The target is a DUF1871 family protein from Paenibacillus.

Target sequence: MTKKITLIINDWNPIEIYPLLDIEYDSEVKQIYELLTLNDTKYELAEKIYQVFEKNFGKLFQNTLIECEVIAEKILNALNN

Starting nanobody, numbered sequentially along the chain: QVQLVESGGGLVQAGGTLKLSCAASGSTSSIRIMAWYRQAPGKQRELVASISDTGRTGYADSVKGRFTISKDNAENTLYLRMNSLKPEDTAVYYCKALLVRRGRLEDYWGQGTQVTVSS

Folding the sequences together gives this model.
Amino acid sequence: MTKKITLIINDWNPIEIYPLLDIEYDSEVKQIYELLTLNDTKYELAEKIYQVFEKNFGKLFQNTLIECEVIAEKILNALNN
Amino acid sequence: QVQLVESGGGLVQAGGTLKLSCAASGSTSSIRIMAWYRQAPGKQRELVASISDTGRTGYADSVKGRFTISKDNAENTLYLRMNSLKPEDTAVYYCKALLVRRGRLEDYWGQGTQVTVSS
């Protein structure tokens, strides 16, 4: 169930796609979910988020690992509820 | 570079069915989103249906339940099956592809295919 992750990633919109279709980041959400483990810290998940976006978008992805840590914490909090 | 060529438009009576095709060629592996848009005379171009590279789809409310978007990845061809057509579906239908290329978001559009639904 990746719906909560999709909402967080779409709200973040790190590539700044306008207008943003609901399906725009589906590939990234799927890849993040496939990499996610039960024991990930926010730091480990942040690295995974960073790698996915850097791989898929290259130089268009300008966000820092620290920003990915904020997103990772939101994702982990959403999955624990 | 990506080229998009639509086909399958035409004249059909209300209640009828059409299937539109959009053949994509060129650097198609970079395509993230494909979509159908339409533009009726004197109106703004509007999104009809979209499909992501994972296969998730979206539809405008006015076409839900009547239209189906699909993609043949082996042939790089986007389809729109239109059932229960109404005169208000009359428009030029455009295929669109969104890509990430060389650090840029790029949109490519087809030339469009006319759909005319008579009452």

Every structure and outcome here is a computed prediction of the interface, and none is a laboratory measurement.

What happens when the binder takes two substitutions, aspartate 53 to glutamine in CDR2 and glycine 103 to leucine in CDR3? The original residues only graze the target, at Ser27 and Leu60 respectively. Computed binding goes down, and the starting design remains the running best. The mutant cannot be placed reliably, so neither substitution can be singled out.

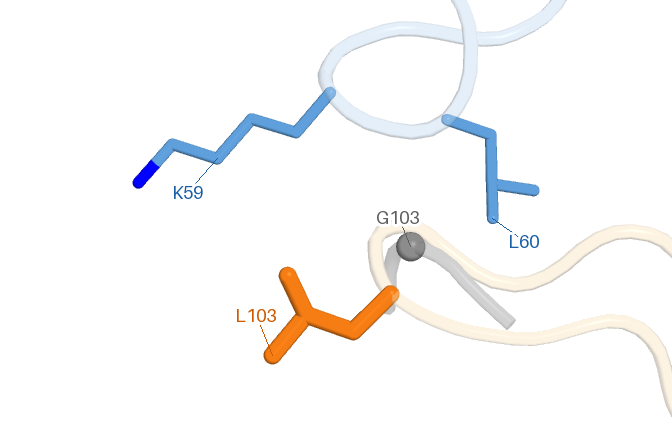
Glycine 103 to leucine, with the old side chain in gray, the new one in orange and the target's Lys59 and Leu60 in blue. The close-ups each come from a single predicted structure, whose polar contacts are dashed; the text follows the consensus of the predictions, so the two can differ.

How does isoleucine 33 to arginine fare, at a CDR1 position that rests against the target's Ile23 and Glu24? It is predicted to be deleterious, and no dependable binding arrangement emerges. Although arginine could in principle pair with the glutamate, it probably makes a poorer partner for the nonpolar Ile23 than a compact hydrocarbon does.

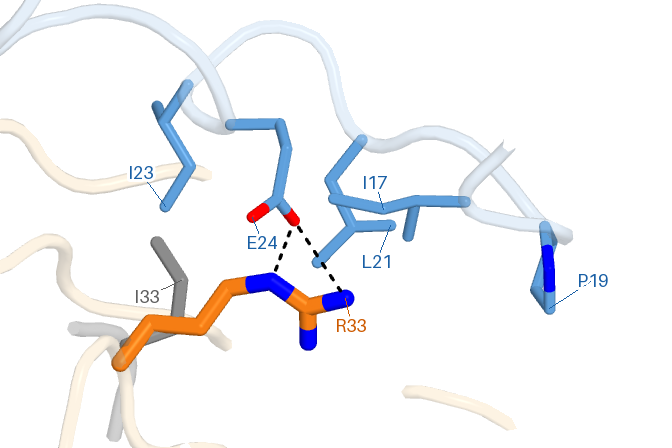
Isoleucine 33 to arginine, beside the target's Leu21, Ile23 and Glu24.

What about arginine 32 to tyrosine together with glycine 103 to valine? The binder's Arg32 forms salt bridges with the target's Glu24 and Glu28, hydrogen-bonds to the Glu24 backbone and leans on Phe57, while Gly103 skims Leu60. The pair is expected to reduce affinity sharply. The mutant's position is uncertain; losing a positive charge between two carboxylates is a plausible cause, but the valine may contribute.

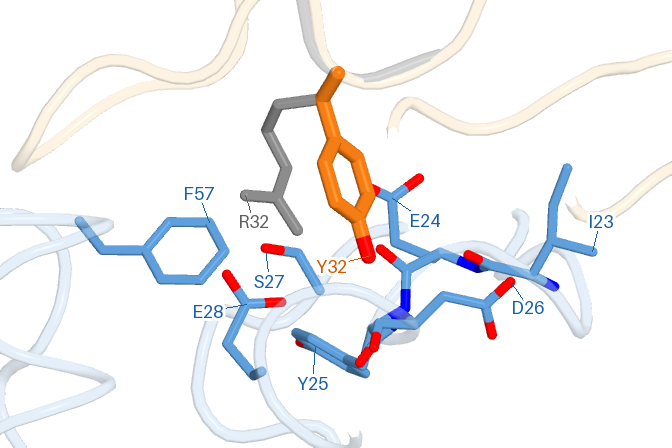
Arginine 32 to tyrosine, overlaid on the earlier design's pose near the target's Glu24, Glu28 and Phe57.

And if the only substitution is arginine 32 to histidine, in that same spot between the target's Glu24, Glu28 and Phe57? Computed binding falls steeply, leaving no credible model of the complex. Changing this position is thus enough by itself. Histidine is shorter and mostly uncharged at neutral pH, so it is unlikely to bridge both glutamates.

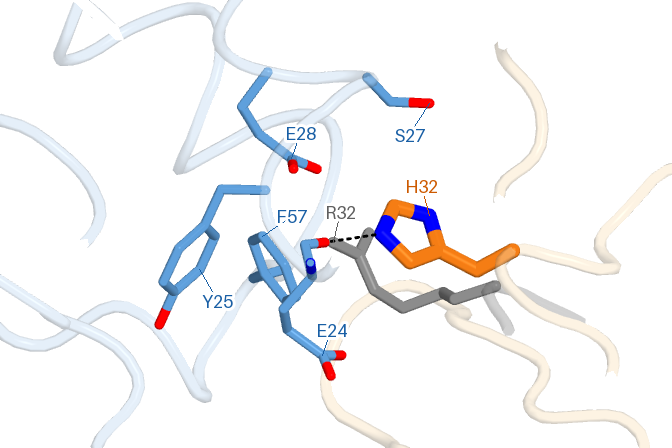
Arginine 32 to histidine, with the target's Glu24, Glu28 and Phe57.

What comes of combining aspartate 53 to arginine with glycine 103 to aspartate, where the binder lightly brushes the target's Ser27 and Leu60? The calculation disfavors this mutant and cannot settle where it sits. Reversing one charge and adding another could matter beside an acidic surface, but the faint original contacts offer no explanation.

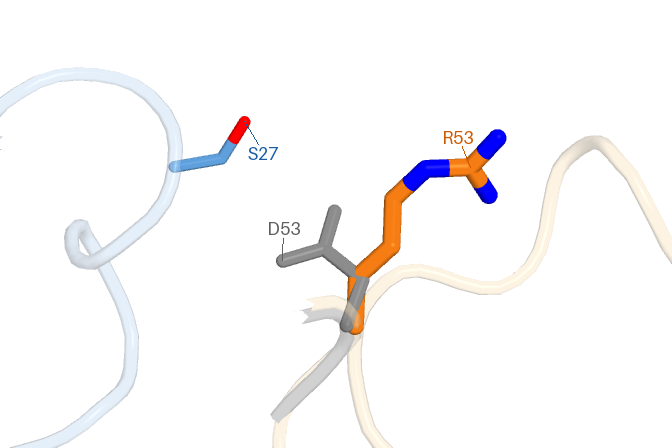
Aspartate 53 to arginine, superimposed on the earlier design's pose next to the target's Ser27.

What does serine 50 to isoleucine do, given that this CDR2 serine is just within reach of the target's Leu21 and Ile23? It is predicted to destabilize the complex severely, and no trustworthy placement is found. Hydrophobic neighbors do not guarantee room for a hydrophobic side chain, and the branched isoleucine may crowd them or the binder's own residues.

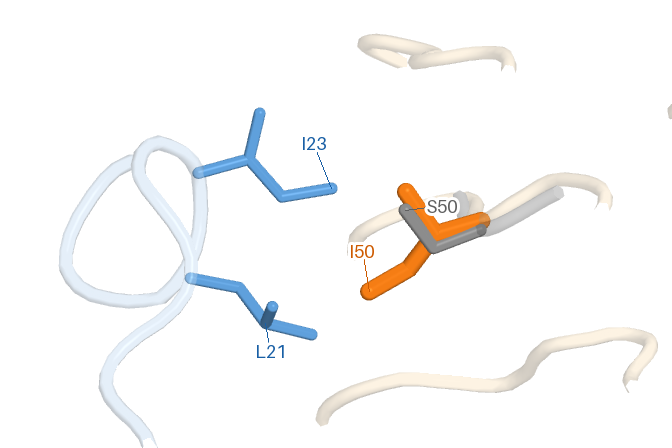
Serine 50 to isoleucine, near the target's Leu21 and Ile23.

How does the complex respond to valine 100 to tyrosine, at a CDR3 position lying against the target's Phe57? Computed binding goes down. The mutant's contacts cannot be read reliably, but a long ring with a polar tip may fit poorly where valine offers a small nonpolar surface.

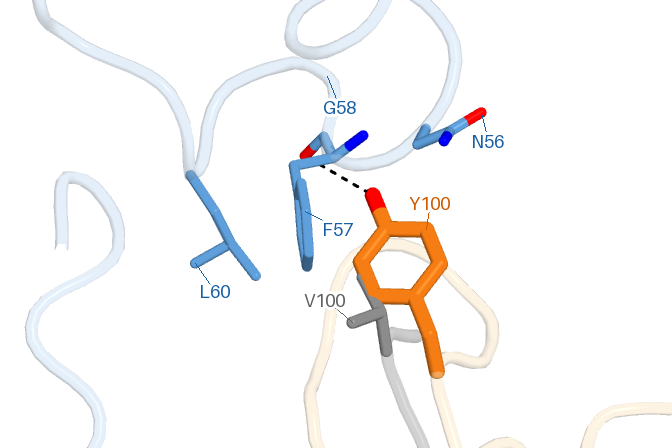
Valine 100 to tyrosine, alongside the target's Asn56, Phe57 and Leu60.

What is the effect of leucine 105 to glutamine, where CDR3 nestles among the target's Ile15, Ile17 and Leu60? The substitution is expected to reduce affinity, and the docking becomes uncertain. Glutamine is similar in size, but its amide needs hydrogen-bond partners, which these hydrocarbon side chains cannot supply. That mismatch is the likely cost.

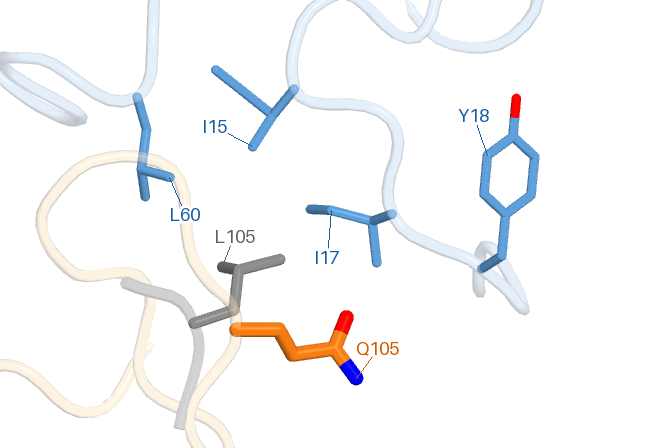
Leucine 105 to glutamine, laid onto the earlier design's pose among the target's Ile15, Ile17 and Leu60.

How do threonine 54 to tryptophan and arginine 104 to threonine perform together? The binder's Thr54 sits against the target's Asp26 and hydrogen-bonds to it, whereas Arg104 has only a glancing contact with Leu60. The combination is predicted to be deleterious, with no well-defined complex. Trading a small hydroxyl donor for a bulky ring is a reasonable suspect, though the two effects cannot be separated.

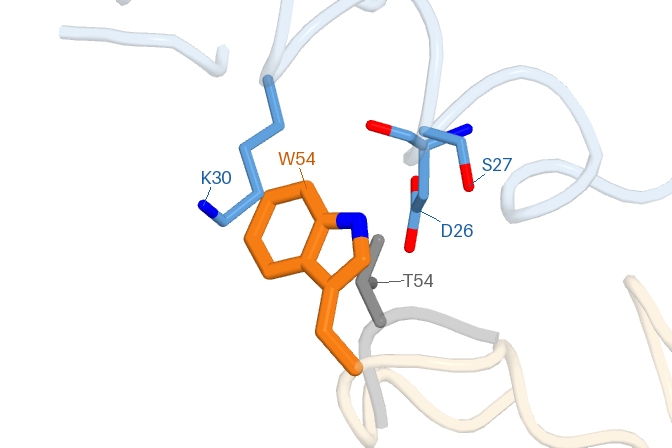
Threonine 54 to tryptophan, by the target's Asp26, Ser27 and Lys30.

Does threonine 57 to isoleucine matter, when this CDR2 residue scarcely meets the target's Ile23? The calculation disfavors it and gives no firm placement. So marginal a contact does not explain the result; an effect on the binder's own loop is possible.

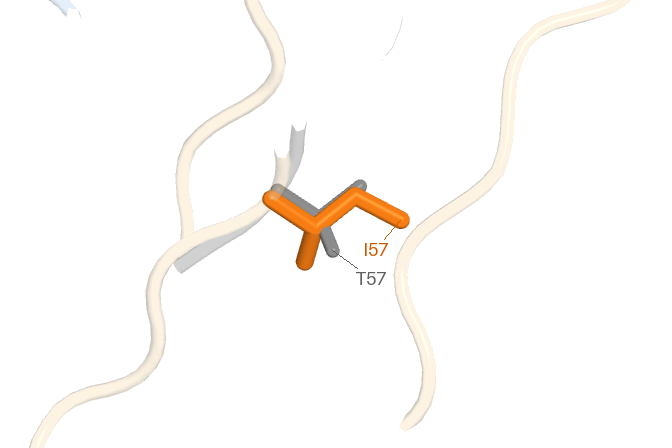
Threonine 57 to isoleucine, with no target residue close enough to be drawn.

What follows from serine 50 to methionine plus glycine 103 to arginine? The serine lies at the fringe of the target's Leu21 and Ile23, and the glycine at the fringe of Leu60. Computed binding drops, and the mutant's orientation is unresolved. Crowding at binder position 50 would fit the isoleucine result, but the arginine could also be responsible.

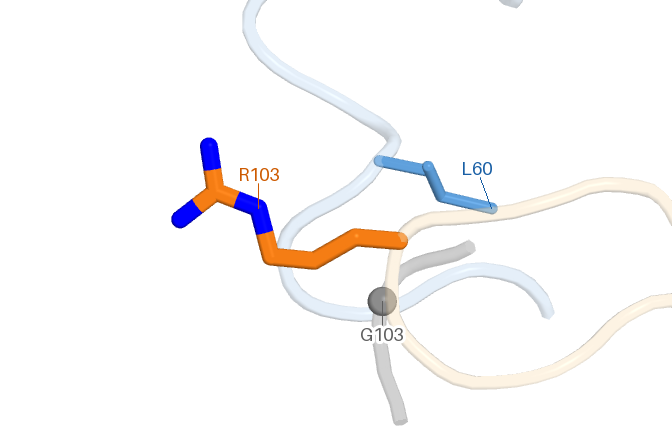
Glycine 103 to arginine, near the target's Leu60.

What happens with leucine 98 to tyrosine and arginine 101 to leucine, both in CDR3? The binder's Leu98 only brushes the target's Glu24, and Arg101 has no lasting contact. Computed binding goes up, and this mutant becomes the running best. Tyr98 reaches the target's Leu21, while Leu101 still touches nothing consistently. Elsewhere, the binder's Ile33 also meets Leu21, and its Thr54 meets Lys30. Fuller burial of Leu21 may account for the gain, though an indirect effect of Leu101 cannot be excluded.

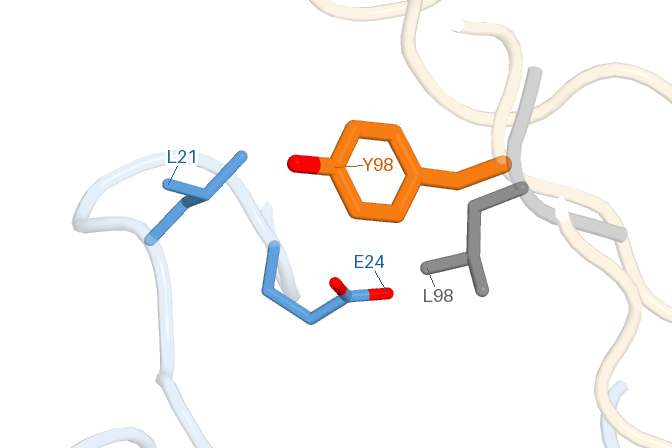
Leucine 98 to tyrosine, with the target's Leu21 and Glu24.

With Tyr98 and Leu101 in place, how does isoleucine 51 to phenylalanine fare, at a CDR2 residue in slight contact with the target's Ile23? It is predicted to destabilize the complex, which can no longer be modelled convincingly. The contacts give little explanation, but this position usually faces into a nanobody's core, where a ring might disturb the loop's support.

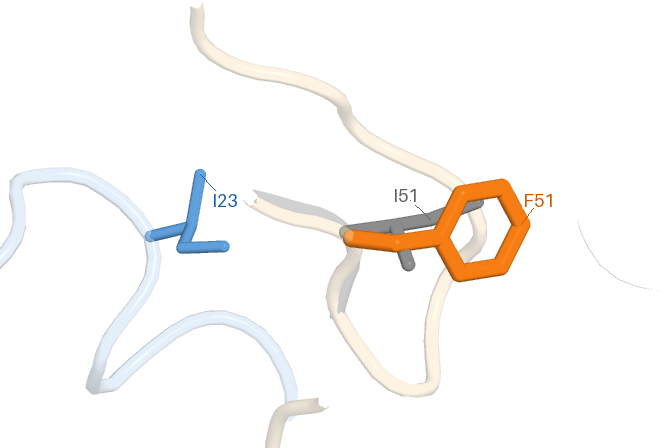
Isoleucine 51 to phenylalanine, near the target's Ile23.

What about tyrosine 98 to glutamine with glycine 103 to phenylalanine? The tyrosine rests on the target's Leu21, and the glycine grazes Leu60. The pair is expected to enhance affinity, and both substitutions enter the running best. The binder's Gln98 hydrogen-bonds to the target's Glu24 and Phe103 lies against Lys59, although Ile33 lets go of Leu21. An amide donor suits a carboxylate, and a ring can cover a lysine's hydrocarbon stem, so either could help on this evidence.

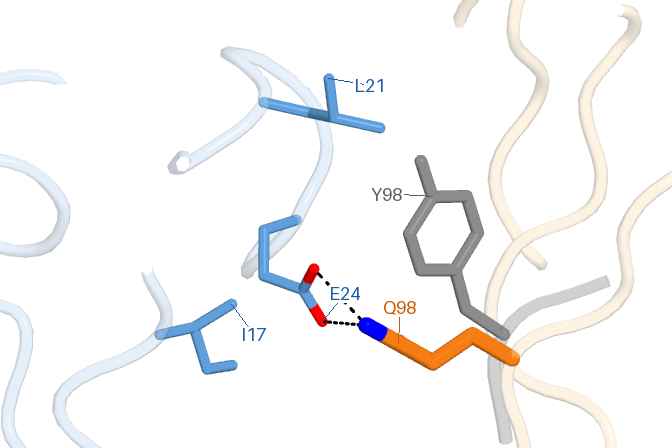
Tyrosine 98 to glutamine, among the target's Ile17, Leu21 and Glu24.

How are arginine 32 to lysine and serine 50 to asparagine received? The binder's Arg32 links the target's Glu24 and Glu28 and leans on Phe57, and Ser50 now presses against Ile23. The calculation strongly disfavors the mutant. Lys32 keeps the Glu28 salt bridge, the Glu24 backbone hydrogen bond and the Phe57 contact, but it lies against Glu24 without a salt bridge. Both it and the binder's Asp53 gain hydrogen bonds to the target's Ser27, and Asn50 stays against Ile23. Arginine's broad guanidinium group probably spans two carboxylates better than a single amine, though the larger residue at 50 may share the blame.

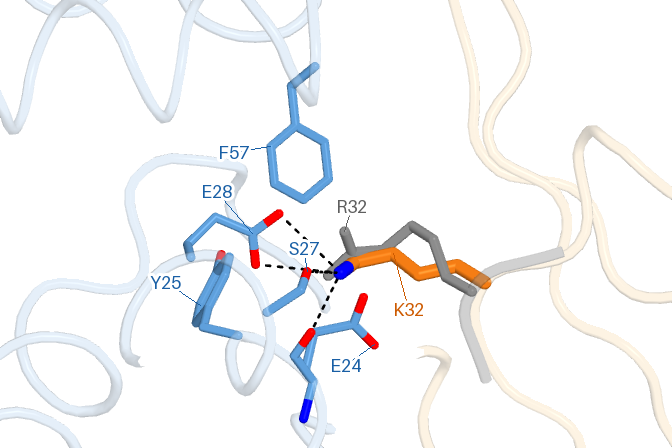
Arginine 32 to lysine, with the target's Glu24, Ser27, Glu28 and Phe57.

What does phenylalanine 103 to tryptophan change, where the binder's ring lies along the target's Lys59? It is predicted to be neutral, so the running best keeps phenylalanine. Tryptophan makes the same contact, while the binder's Leu105 slips off the target's Leu60. The extra ring area apparently brings no net benefit.

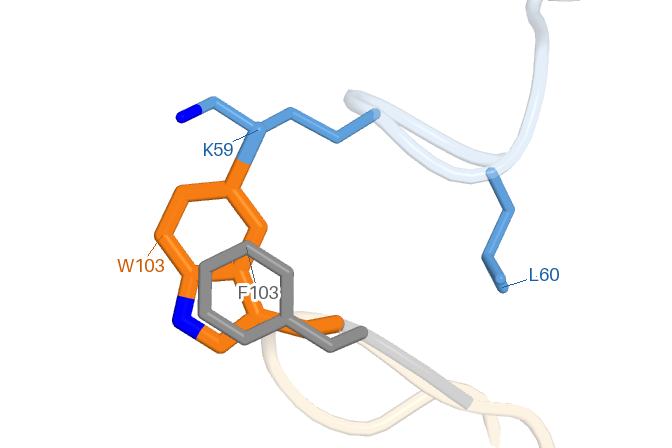
Phenylalanine 103 to tryptophan, beside the target's Lys59 and Leu60.

What results from glutamine 98 to lysine with valine 100 to isoleucine? The glutamine hydrogen-bonds to the target's Glu24, and the valine touches Phe57. Computed binding goes down. Lys98 forms a salt bridge with Glu24, Ile100 keeps the Phe57 contact and the binder's Ile33 regains Leu21, but Arg32 loses its own salt bridge to Glu24. The two positive side chains may compete for one carboxylate, although the added bulk at binder position 100 could also count.

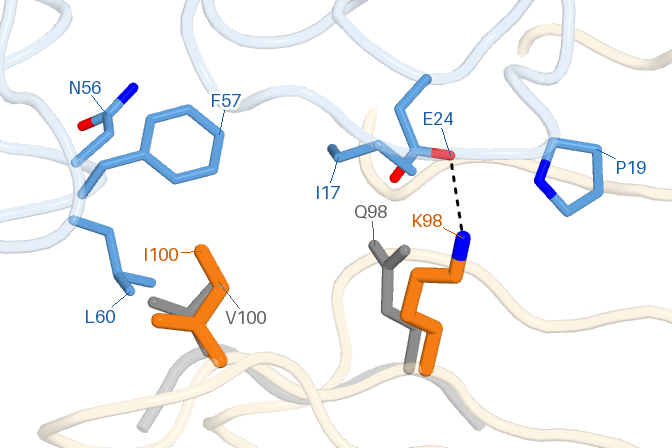
Glutamine 98 to lysine and valine 100 to isoleucine, near the target's Glu24, Phe57 and Leu60.

How does the binder fare with isoleucine 33 to glycine and aspartate 53 to glutamate? Its Ile33 covers the target's Ile23 and Glu24, while Asp53 just reaches Ser27. The mutant is predicted to be highly deleterious and has no reliable position on the target. Glycine removes the packing side chain and may loosen the loop carrying the binder's Arg32, but the glutamate's share is unknown.

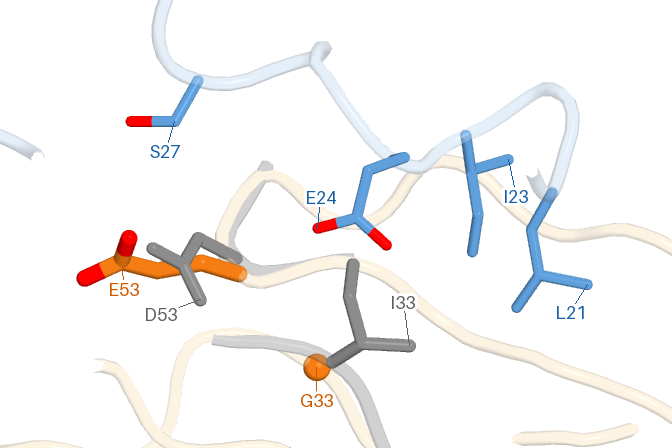
Isoleucine 33 to glycine and aspartate 53 to glutamate, overlaid on the earlier design's pose by the target's Ile23, Glu24 and Ser27.

What is the effect of phenylalanine 103 to glycine, which takes away the ring lying on the target's Lys59? The substitution is predicted to stabilize the complex and joins the running best. Gly103 merely skims the target's Leu60. The binder's Asp53 gains a hydrogen bond to Ser27 and its Arg56 a salt bridge to Asp22, while its Ser50 and Leu105 ease away from Ile23 and Leu60 respectively. Glycine may let CDR3 relax and the binder settle into better polar contacts. This mutant differs from the earlier Tyr98 design only by Gln98, so the calculation favors glutamine over tyrosine there.

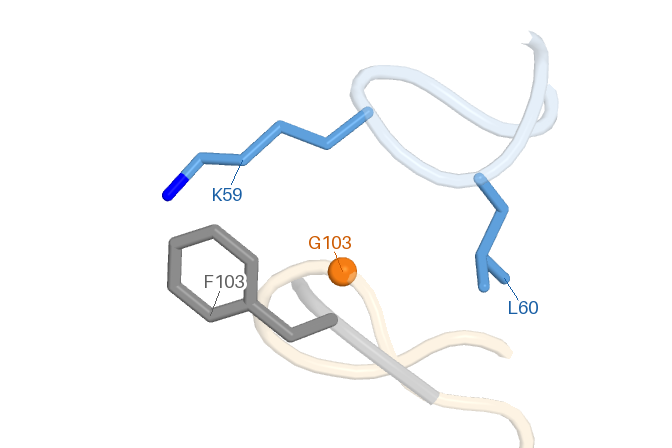
Phenylalanine 103 to glycine, next to the target's Lys59 and Leu60.

That mutant is the best design overall, carrying leucine 98 to glutamine and arginine 101 to leucine. Its computed binding is far better than the starting design's, although the modelled interface is only moderately certain.

Final sequence: QVQLVESGGGLVQAGGTLKLSCAASGSTSSIRIMAWYRQAPGKQRELVASISDTGRTGYADSVKGRFTISKDNAENTLYLRMNSLKPEDTAVYYCKAQLVLRGRLEDYWGQGTQVTVSS

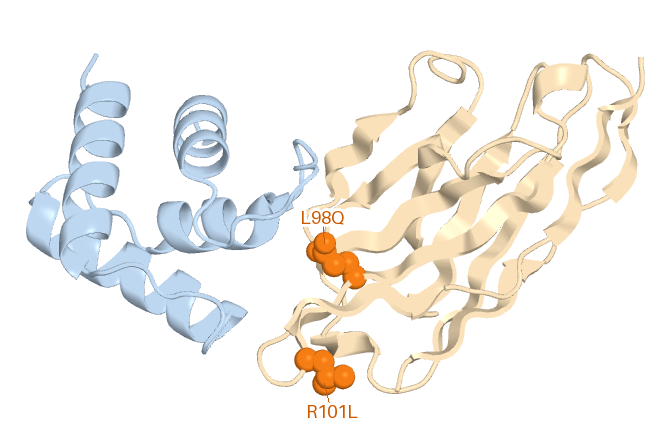
The final complex, with the target in pale blue, the binder in pale orange and the side chains that differ from the start as orange spheres.

What, then, does this target want from a binder? The predictions favor matching its acidic stretch with carefully placed charges and hydrogen-bond donors. Arginine at binder position 32 bridges the target's Glu24 and Glu28, and neutral Gln98 adds a bond to Glu24 without displacing it. The binder's Ser52, Thr54 and Arg56 surround the target's Asp26, with Arg56 also reaching Asp22, and its Asp53 bonds to Ser27.

Around that network, the predictions favor modest aliphatic side chains: the binder's Ile33 on the target's Ile23, Val100 on Phe57 and Leu60, and Leu105 on Ile17. They also favor a small serine at binder position 50 and glycine at 103, while the contribution of Leu101 is untested on its own. They disfavor replacing Arg32, putting charged or polar groups at 33 or 105, enlarging 50, 51 or 100, and swapping Thr57 for isoleucine. A second positive charge aimed at the target's Glu24 also looks unhelpful, though it is tested only alongside another substitution.